Client: The target is a DUF3870 domain-containing protein from a Bacillota bacterium, and the binder is a nanobody.

Target sequence: MPVGGRRVKTYYIVGDAQVASNNPIQQQYGAFFVGLEVNVHGHIIEASCNAILPLTRDFVRRLLVGRNINDIEEICADVDRYYHGSSQRTIIVALKDAHKKYSSKIASQREN

Starting nanobody: EVQLVESGGGLVQAGGSLRLSCVASGIDFSNDILAWYRQPPGNERDWVATIKIFGTFYADSVKGRFTVSRDNAKNTLYLQMNSLEPEDTATYYCWDDDNKIWGQGTLVTVSS

Here is the predicted structure of the unmutated complex.
């Protein structure tokens, strides 16, 4: 957030996906996860994941930052369109899990 | 010195239009994740729009009325604001996520 400006309250959410036993990610990490820093309205300020390659982690980050997690179907459509790695479906599951956690844990704190 | 400088703010009647510009100096922000935020008087800074290589993204309150764009040759980010409403009154800020830099803001006042 900006220097000299009021700090925006943010939350850290981790979306998880259990990876099939024959998937390379499962063999190295056990599970796949995506970490999101969001505000109360679901705006994604930062993102990271436990993909093996730094290039993959940065690509996933750039796909997510500056979007709103409530637009989960559009986000997942872009993963389907632009991410052609073996973990594509696993990323989508993790993102939907993150959306679920945002909805249940954080969205209830905002005014309707 | 690295700076983002917004311009194009002013007083406009409801239903009117304005185009904001944000010019970068000291850096080339082509391909960066860029965004517009706004801070209404007495309120927190709110996300408005993001532009990335992957596309453009908007807060629900501005969808269909605002368009974010960029001209990489001029190192400039734009926000076209149509069908302005009094609730759009705010100081508008340019944000470069890759470099973590804010502009100084440009005031937009929409009168009824």
């Amino acid at each position: 957030m900006p220097v000299g400006g009021r700090r925006v309250k943010t939350y850290y959410i981790v979306g998880d996906a259990q990876v099939a036993s024959n998937n390379p990610i499962q063999q190295q990490y056990g599970a796949f996860f995506v970490g999101l820093e969001v505000n109360v309205h679901g705006h994604i300020i930062e993102a990271s994941c436990n993909a093996i390659l730094p290039l993959t982690r940065d690509f996933v980050r750039r796909l997510l930052v500056g979007r709103n997690i409530n637009d989960i179907e559009e986000i997942c459509a872009d993963v389907d369109r632009y991410y052609h790695g073996s973990s594509q479906r696993t990323i989508i599951v993790a993102l939907k899990d993150a959306h679920k956690k945002y909805s249940s844990k954080i969205a209830s704190q905002r005014e309707n | 010195e690295v700076q983002l400088v917004e311009s194009g703010g002013g007083l406009v009647q409801a239903g009117g239009s304005l185009r904001l510009s944000c010019v970068a100096s000291g850096i080339d922000f082509s391909n960066d994740i860029l965004a517009w935020y706004r801070q209404p008087p007495g309120n927190e800074r709110d996300w408005v729009a993001t532009i990335k290589i992957f596309g453009t993204f908007y807060a629900d309150s501005v969808k269909g009325r605002f368009t974010v764009s960029r001209d990489n040759a001029k190192n400039t980010l734009y926000l076209q604001m149509n069908s302005l409403e009094p609730e759009d009154t705010a100081t508008y800020y340019c944000w470069d996520d890759d470099n973590k830099i804010w502009g100084q803001g440009t005031l937009v006042t929409v009168s009824s």

Where do they meet?

Consultant: The site spans the target's N-terminus, a strand carrying His43 and Glu46, a helix bearing Arg61 and Arg62, the loop from Val65 to Arg67, and nearby Tyr82. Numbering is sequential along each chain, with no antibody scheme. Every structure and outcome here is computed rather than measured.

Client: The first trial makes Phe29Ile in CDR1 and Lys52Ile in CDR2. Phe29 has no lasting target contact, while Lys52 hydrogen-bonds to the target backbone at Arg62, Leu63 and Val65, near Arg67. What happens?

Consultant: The pair comes out far behind the starting design in the prediction, with no reliable binding pose. Lost hydrogen bonds or a disturbed CDR1 could contribute, but the mutations cannot be separated. Neither is kept.

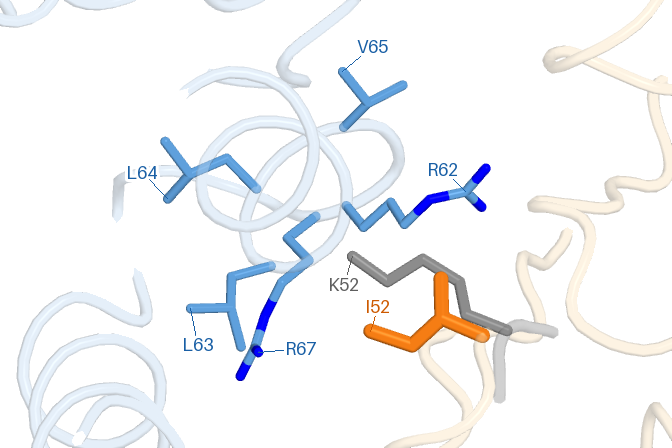
Lys52Ile near target Arg62, Leu63, Val65 and Arg67, with the old side chain gray, the new one orange and target residues blue. In every panel, a dashed line is a polar contact in that particular model; the text goes by what most predictions agree on, which may be fewer bonds.

Client: What about Asp97Phe and Lys100Tyr in CDR3? Asp97 forms a salt bridge with target Arg61 but sits near Glu46, while Lys100 bridges to Glu46 but sits near Arg61.

Consultant: The modelled interface improves, and this becomes the working design. Phe97 rests against target Val65 and Gly66, and its backbone hydrogen-bonds to Arg61. Tyr100 hydrogen-bonds to target Glu46 and Arg61, and binder Asp98 gains a salt bridge to Arg61. Together, the mutations probably relieve repulsion and add nonpolar contact.

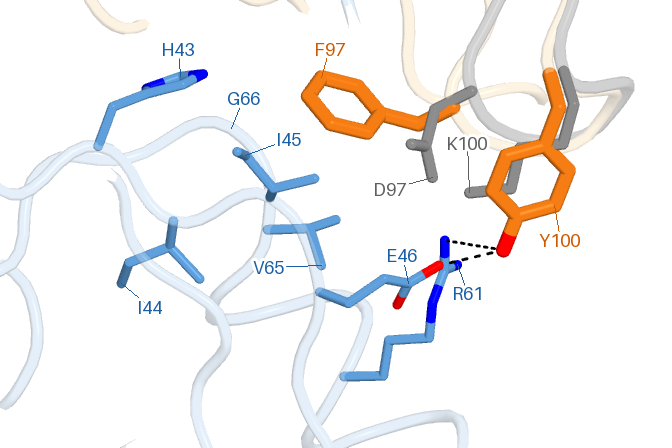
Asp97Phe and Lys100Tyr with target Glu46, Arg61, Val65 and Gly66.

Client: Next come Phe54Ile and Phe97Ile. Phe54, in CDR2, touches target Leu63 and Tyr82, and Phe97 covers Val65 and Gly66.

Consultant: The calculation strongly disfavors the pair and finds no dependable pose. Isoleucine may be a poor substitute for a flat ring at either position or both.

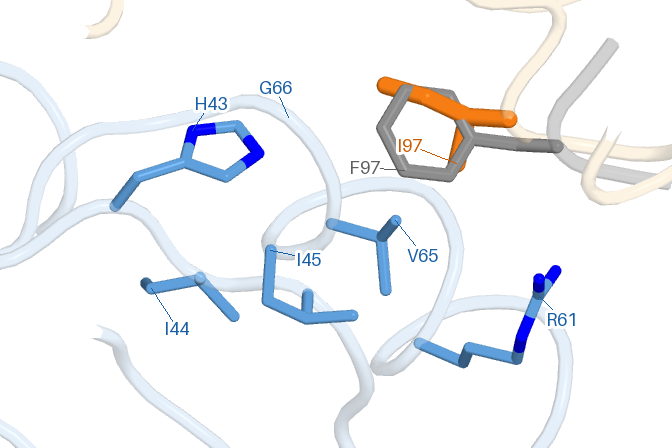
Phe97Ile with target Ile45, Arg61, Val65 and Gly66.

Client: And Phe57Arg with Phe97Tyr? Phe57, in CDR2, lies against target Arg67, and Phe97 still meets Val65 and Gly66.

Consultant: Predicted binding is greatly reduced, and the nanobody's placement is uncertain. The arginine might repel target Arg67, or the added hydroxyl might fit badly.

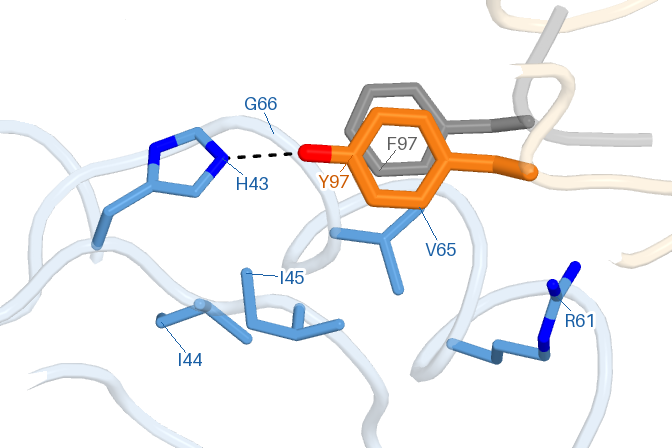
Phe97Tyr beside target Ile45, Arg61, Val65 and Gly66.

Client: Another trial combines Phe54Tyr and Phe97Met, changing the ring on target Leu63 and Tyr82 and the ring on Val65 and Gly66.

Consultant: This is predicted to be very harmful. With no trustworthy pose, there are no contacts to show which mutation is responsible.

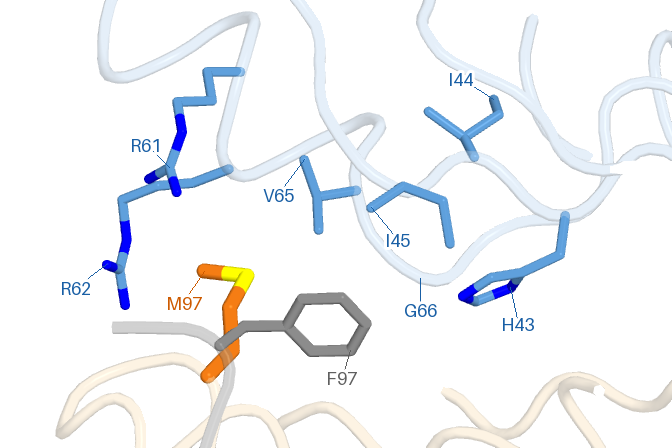
Phe97Met with target Arg61, Arg62, Val65 and Gly66.

Client: What does Phe97Gln do alone, replacing the ring against target Val65 and Gly66?

Consultant: It falls far behind in the prediction, with no convincing bound arrangement. This isolates position 97 and suggests that a flexible, polar amide cannot replace the ring's packing.

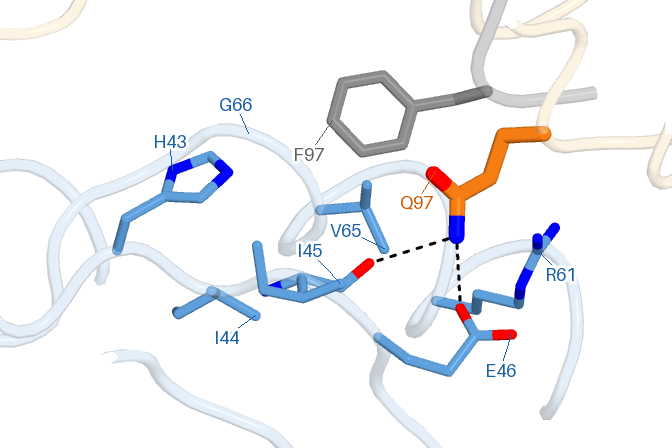
Phe97Gln near target Glu46, Arg61, Val65 and Gly66.

Client: In CDR1, how do Asn31Arg and Asp32Gly fare? Asn31 hydrogen-bonds through its backbone to target Arg62, which Asp32 only grazes.

Consultant: The calculation favors them, so both join the working design. Arg31 keeps the backbone bond, and Gly32 remains peripheral. Binder Phe54 picks up target Phe59, while binder Trp102 loses target Val3. These contacts do not clearly explain the gain, though glycine may let the loop settle differently.

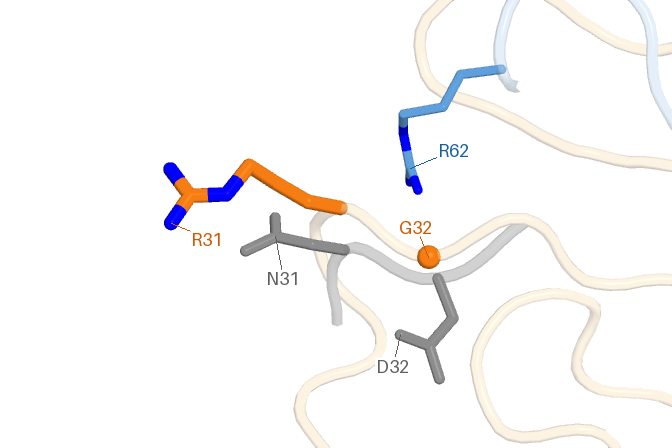
Asn31Arg and Asp32Gly beside target Arg62.

Client: And Asp28Ser, at a CDR1 position with no consistent target contact?

Consultant: Predicted binding is essentially unchanged, and the mutation is not kept. Ser28 also finds no steady partner, which probably explains the tolerance.

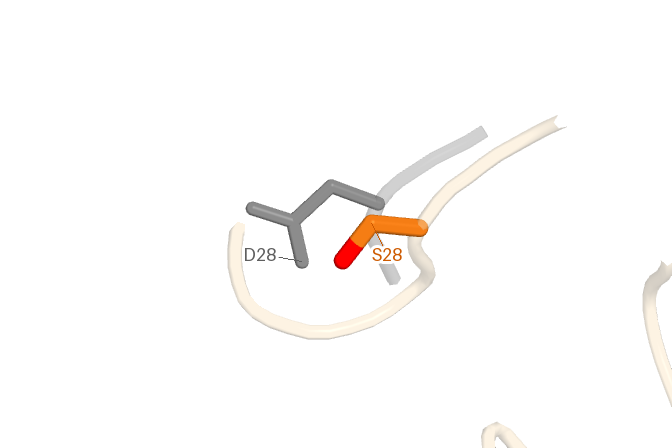
Asp28Ser, with no target residue close enough to draw.

Client: Next are Ile33Ser and Phe57Thr. Ile33, in CDR1, touches target Arg62 and Val65, and Phe57 leans on target Arg67.

Consultant: The modelled interface deteriorates sharply, leaving no credible pose. Both replacements are smaller and more polar, so lost packing is a plausible cause, although each one's share is unknown.

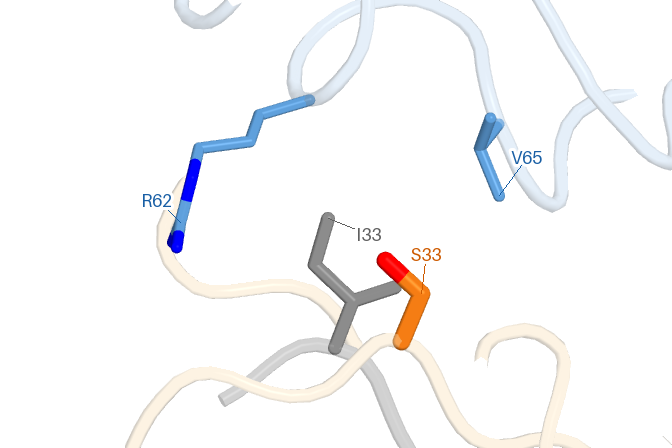
Ile33Ser with target Arg62 and Val65.

Client: What about Lys52Thr? The lysine bonds to the target backbone at Arg62, Leu63 and Val65, and lies against Arg67.

Consultant: It comes out ahead in the prediction and enters the working design. Thr52 only brushes target Arg62 and Val65, so those hydrogen bonds appear dispensable. Removing a positive charge beside target Arg67 may outweigh their loss. Isoleucine also removes that charge, but its trial includes Phe29Ile and a different background, so the comparison is not clean.

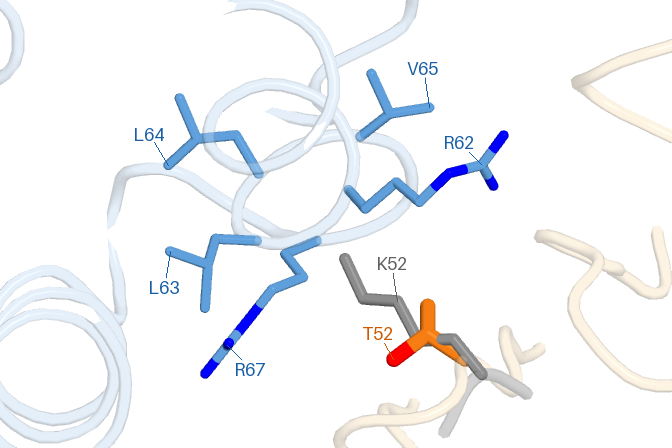
Lys52Thr with target Arg62, Leu63, Val65 and Arg67.

Client: Now consider Phe54Trp with Trp95Phe. Phe54 sits among target Phe59, Arg62, Leu63 and Tyr82, while Trp95, in CDR3, touches target Met1 and Pro2.

Consultant: The pair is strongly disfavored by the calculation. Trp54 keeps the same neighbors, but Phe95 has no stable target contact. Binder Tyr37 also loses target Met1, and binder Asp98 loses its bridge to Arg61. A looser hold on the target's N-terminus may matter, as may extra bulk at position 54.

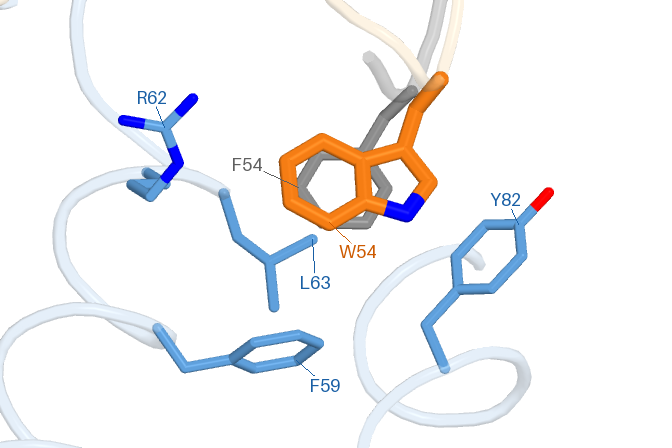
Phe54Trp among target Phe59, Arg62, Leu63 and Tyr82.

Client: Phe97Asp restores the starting residue. In the working design, the ring touches target Met1, Ile45, Val65 and Gly66. What follows?

Consultant: Predicted binding drops greatly. Asp97 forms salt bridges with target Arg6 and Arg61, but sits near negatively charged Glu46 and gives up the ring's packing. Binder Tyr37 and Thr50 also lose their hydrogen bonds to target His43 and Gly66, respectively. The new charge pairs apparently cannot repay those costs.

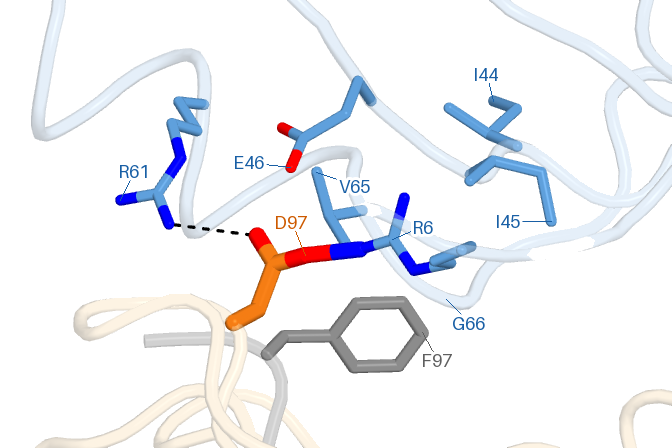
Phe97Asp with target Arg6, Glu46, Arg61 and Val65.

Client: How about Thr50Ser with Phe97Asn? Thr50, in CDR2, touches target Gly66 and bonds to its backbone, and Phe97 covers the patch around Ile45 and Val65.

Consultant: They come out behind in the prediction. Ser50 preserves the threonine's contacts, while Asn97 trades packing for hydrogen bonds to target Glu46 and Arg61. Position 97 is the likelier cause, though this trial does not isolate it.

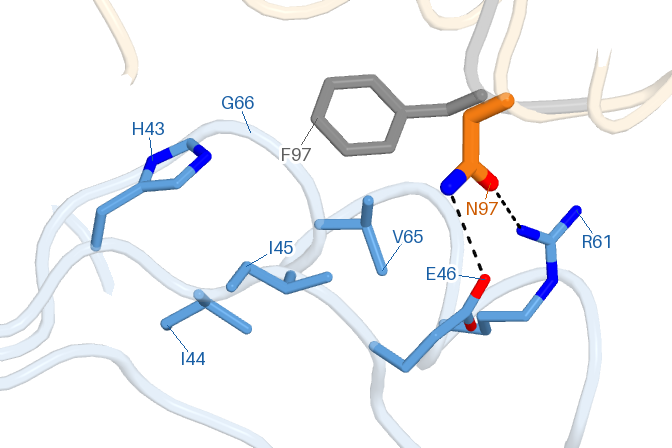
Phe97Asn with target Ile45, Glu46, Arg61 and Val65.

Client: Then Phe54Tyr with Trp95Ile? Phe54 contacts target Phe59, Arg62, Leu63 and Tyr82, and Trp95 contacts target Met1 and Pro2.

Consultant: The modelled interface deteriorates severely. Tyr54 retains its neighbors, but Ile95 only skims target Val3, and binder Trp102 loses its hydrogen bond to the backbone of target Pro2. This again suggests that the N-terminal contacts matter, although the new hydroxyl could also be costly.

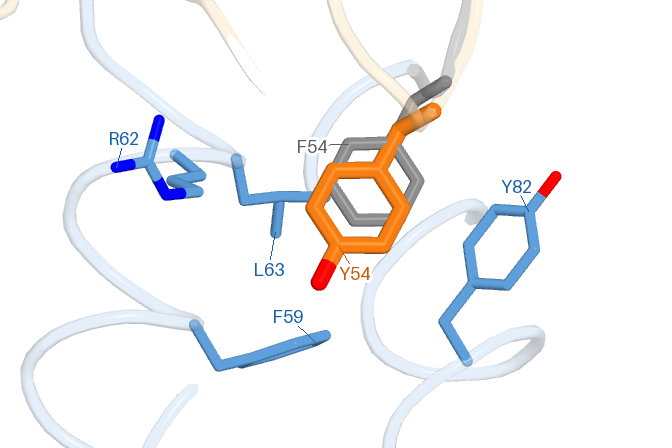
Phe54Tyr among target Phe59, Arg62, Leu63 and Tyr82.

Client: What does Phe57Arg do by itself, replacing the ring against target Arg67?

Consultant: It is predicted to be very harmful. Arg57 reaches target Asp78 for a salt bridge, but puts positive charge beside Arg67, and binder Tyr37 loses its hold on target His43. An aromatic ring can lie along an arginine without repulsion, which probably suits this spot better.

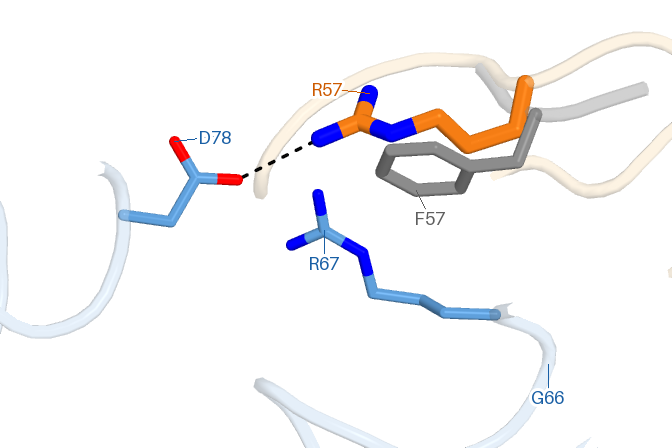
Phe57Arg with target Gly66, Arg67 and Asp78.

Client: And Ile33Phe with Phe54Trp? Ile33 meets target Arg62 and Val65, and Phe54 meets target Phe59, Arg62, Leu63 and Tyr82.

Consultant: The prediction puts this far behind the working design. Both larger residues keep their partners, but binder Arg31 loses its backbone bond to target Arg62, and binder Phe97 loses target Ile45. The added bulk may push neighboring loops out of position.

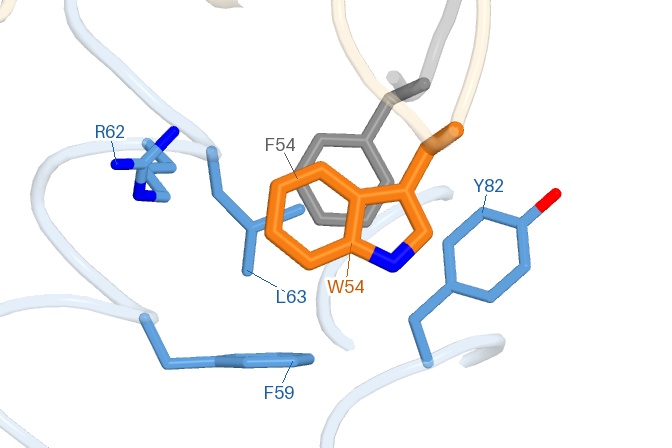
Phe54Trp beside target Phe59, Arg62, Leu63 and Tyr82.

Client: Tyr100Trp replaces a residue that rests on target Glu46 and hydrogen-bonds to it. Does that matter?

Consultant: It is predicted to be harmless, with no clear gain, so Tyr100 stays. Trp100 lacks the hydrogen bond but lies against target Met1, Pro2, Ile45 and Glu46. Broader packing may balance the lost bond.

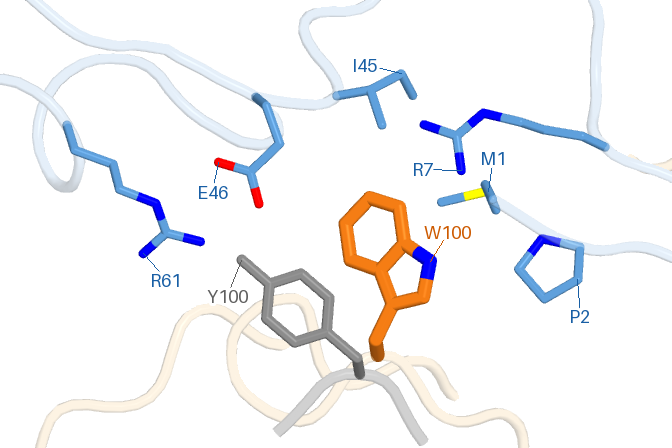
Tyr100Trp with target Met1, Pro2, Ile45 and Glu46.

Client: What about Asp98Leu in CDR3? The aspartate forms salt bridges with target Arg61 and Arg62.

Consultant: Predicted binding is reduced. Leu98 touches target Arg62, but both bridges disappear. Nonpolar contact seems a poor exchange for a negative charge beside these arginines.

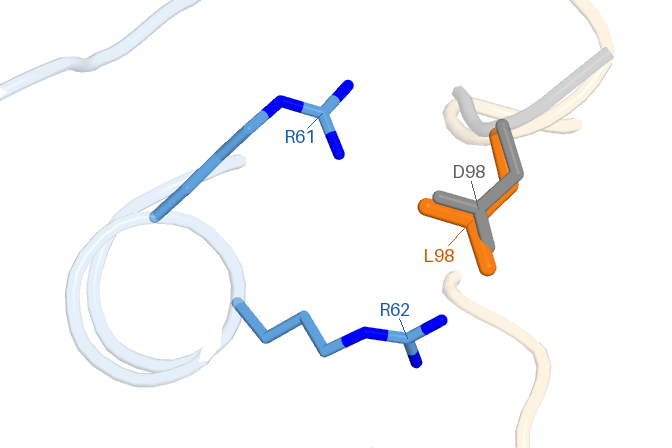
Asp98Leu beside target Arg61 and Arg62.

Client: And Phe97His, changing the ring that touches target Met1, Ile45, Val65 and Gly66?

Consultant: The calculation disfavors it. His97 hydrogen-bonds to target Glu46 and Arg61 but keeps only Val65 as a packing partner, and binder Tyr37 loses target Met1 and His43. The smaller, more polar ring probably covers this patch less well.

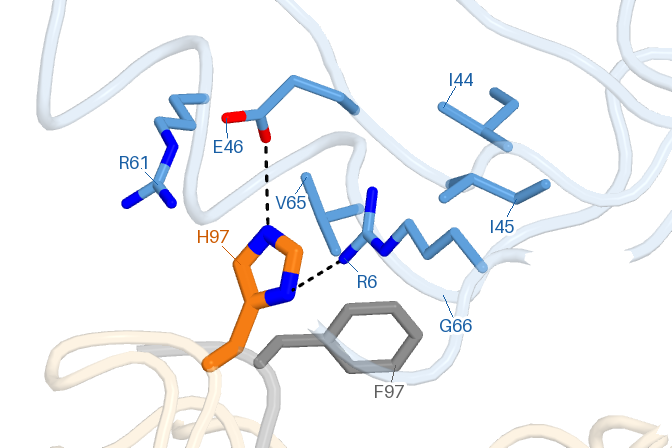
Phe97His with target Ile45, Glu46, Arg61 and Val65.

Client: Which design is best overall?

Consultant: It is the working design carrying Asn31Arg, Asp32Gly, Lys52Thr, Asp97Phe and Lys100Tyr. It comes out far ahead of the start in the prediction, with a confidently modelled interface.

Final sequence: EVQLVESGGGLVQAGGSLRLSCVASGIDFSRGILAWYRQPPGNERDWVATITIFGTFYADSVKGRFTVSRDNAKNTLYLQMNSLEPEDTATYYCWDFDNYIWGQGTLVTVSS

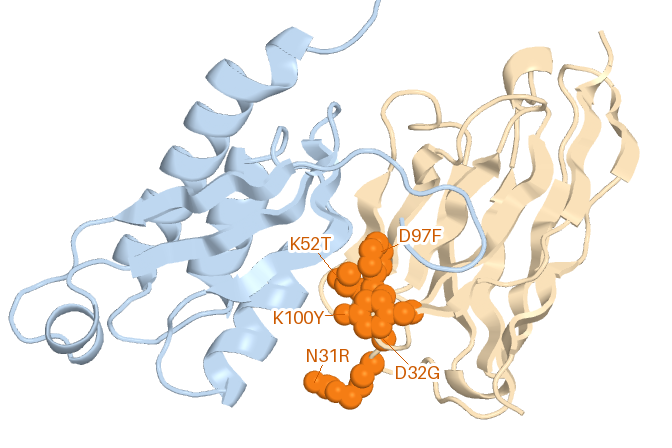
The whole final complex, with the target pale blue, the binder pale orange and side chains that differ from the start as orange spheres.

Client: So what does this target want from a binder?

Consultant: The predictions favor aromatic packing with carefully placed charge. Single mutations support phenylalanine at binder position 97 over target Ile45, Val65 and Gly66, phenylalanine at 57 against target Arg67, and aspartate at 98 beside target Arg61 and Arg62. Small, neutral threonine is preferred to lysine at 52, and position 100 accepts tyrosine or tryptophan.

The predictions also favor keeping binder Ile33 and Phe54 around target Arg62, and binder Trp95 on the target's N-terminus, though that evidence comes only from paired mutations. Binder Tyr37, Trp47, Thr50 and Trp102 supply further modelled contacts, and Arg31 and Gly32 are favored as a pair.

The calculations argue against positive charge near target Arg67, polar residues at binder position 97, and enlarging positions 33 and 54 together. At 57 and 97, new salt bridges or hydrogen bonds are not predicted to make up for losing the phenylalanine.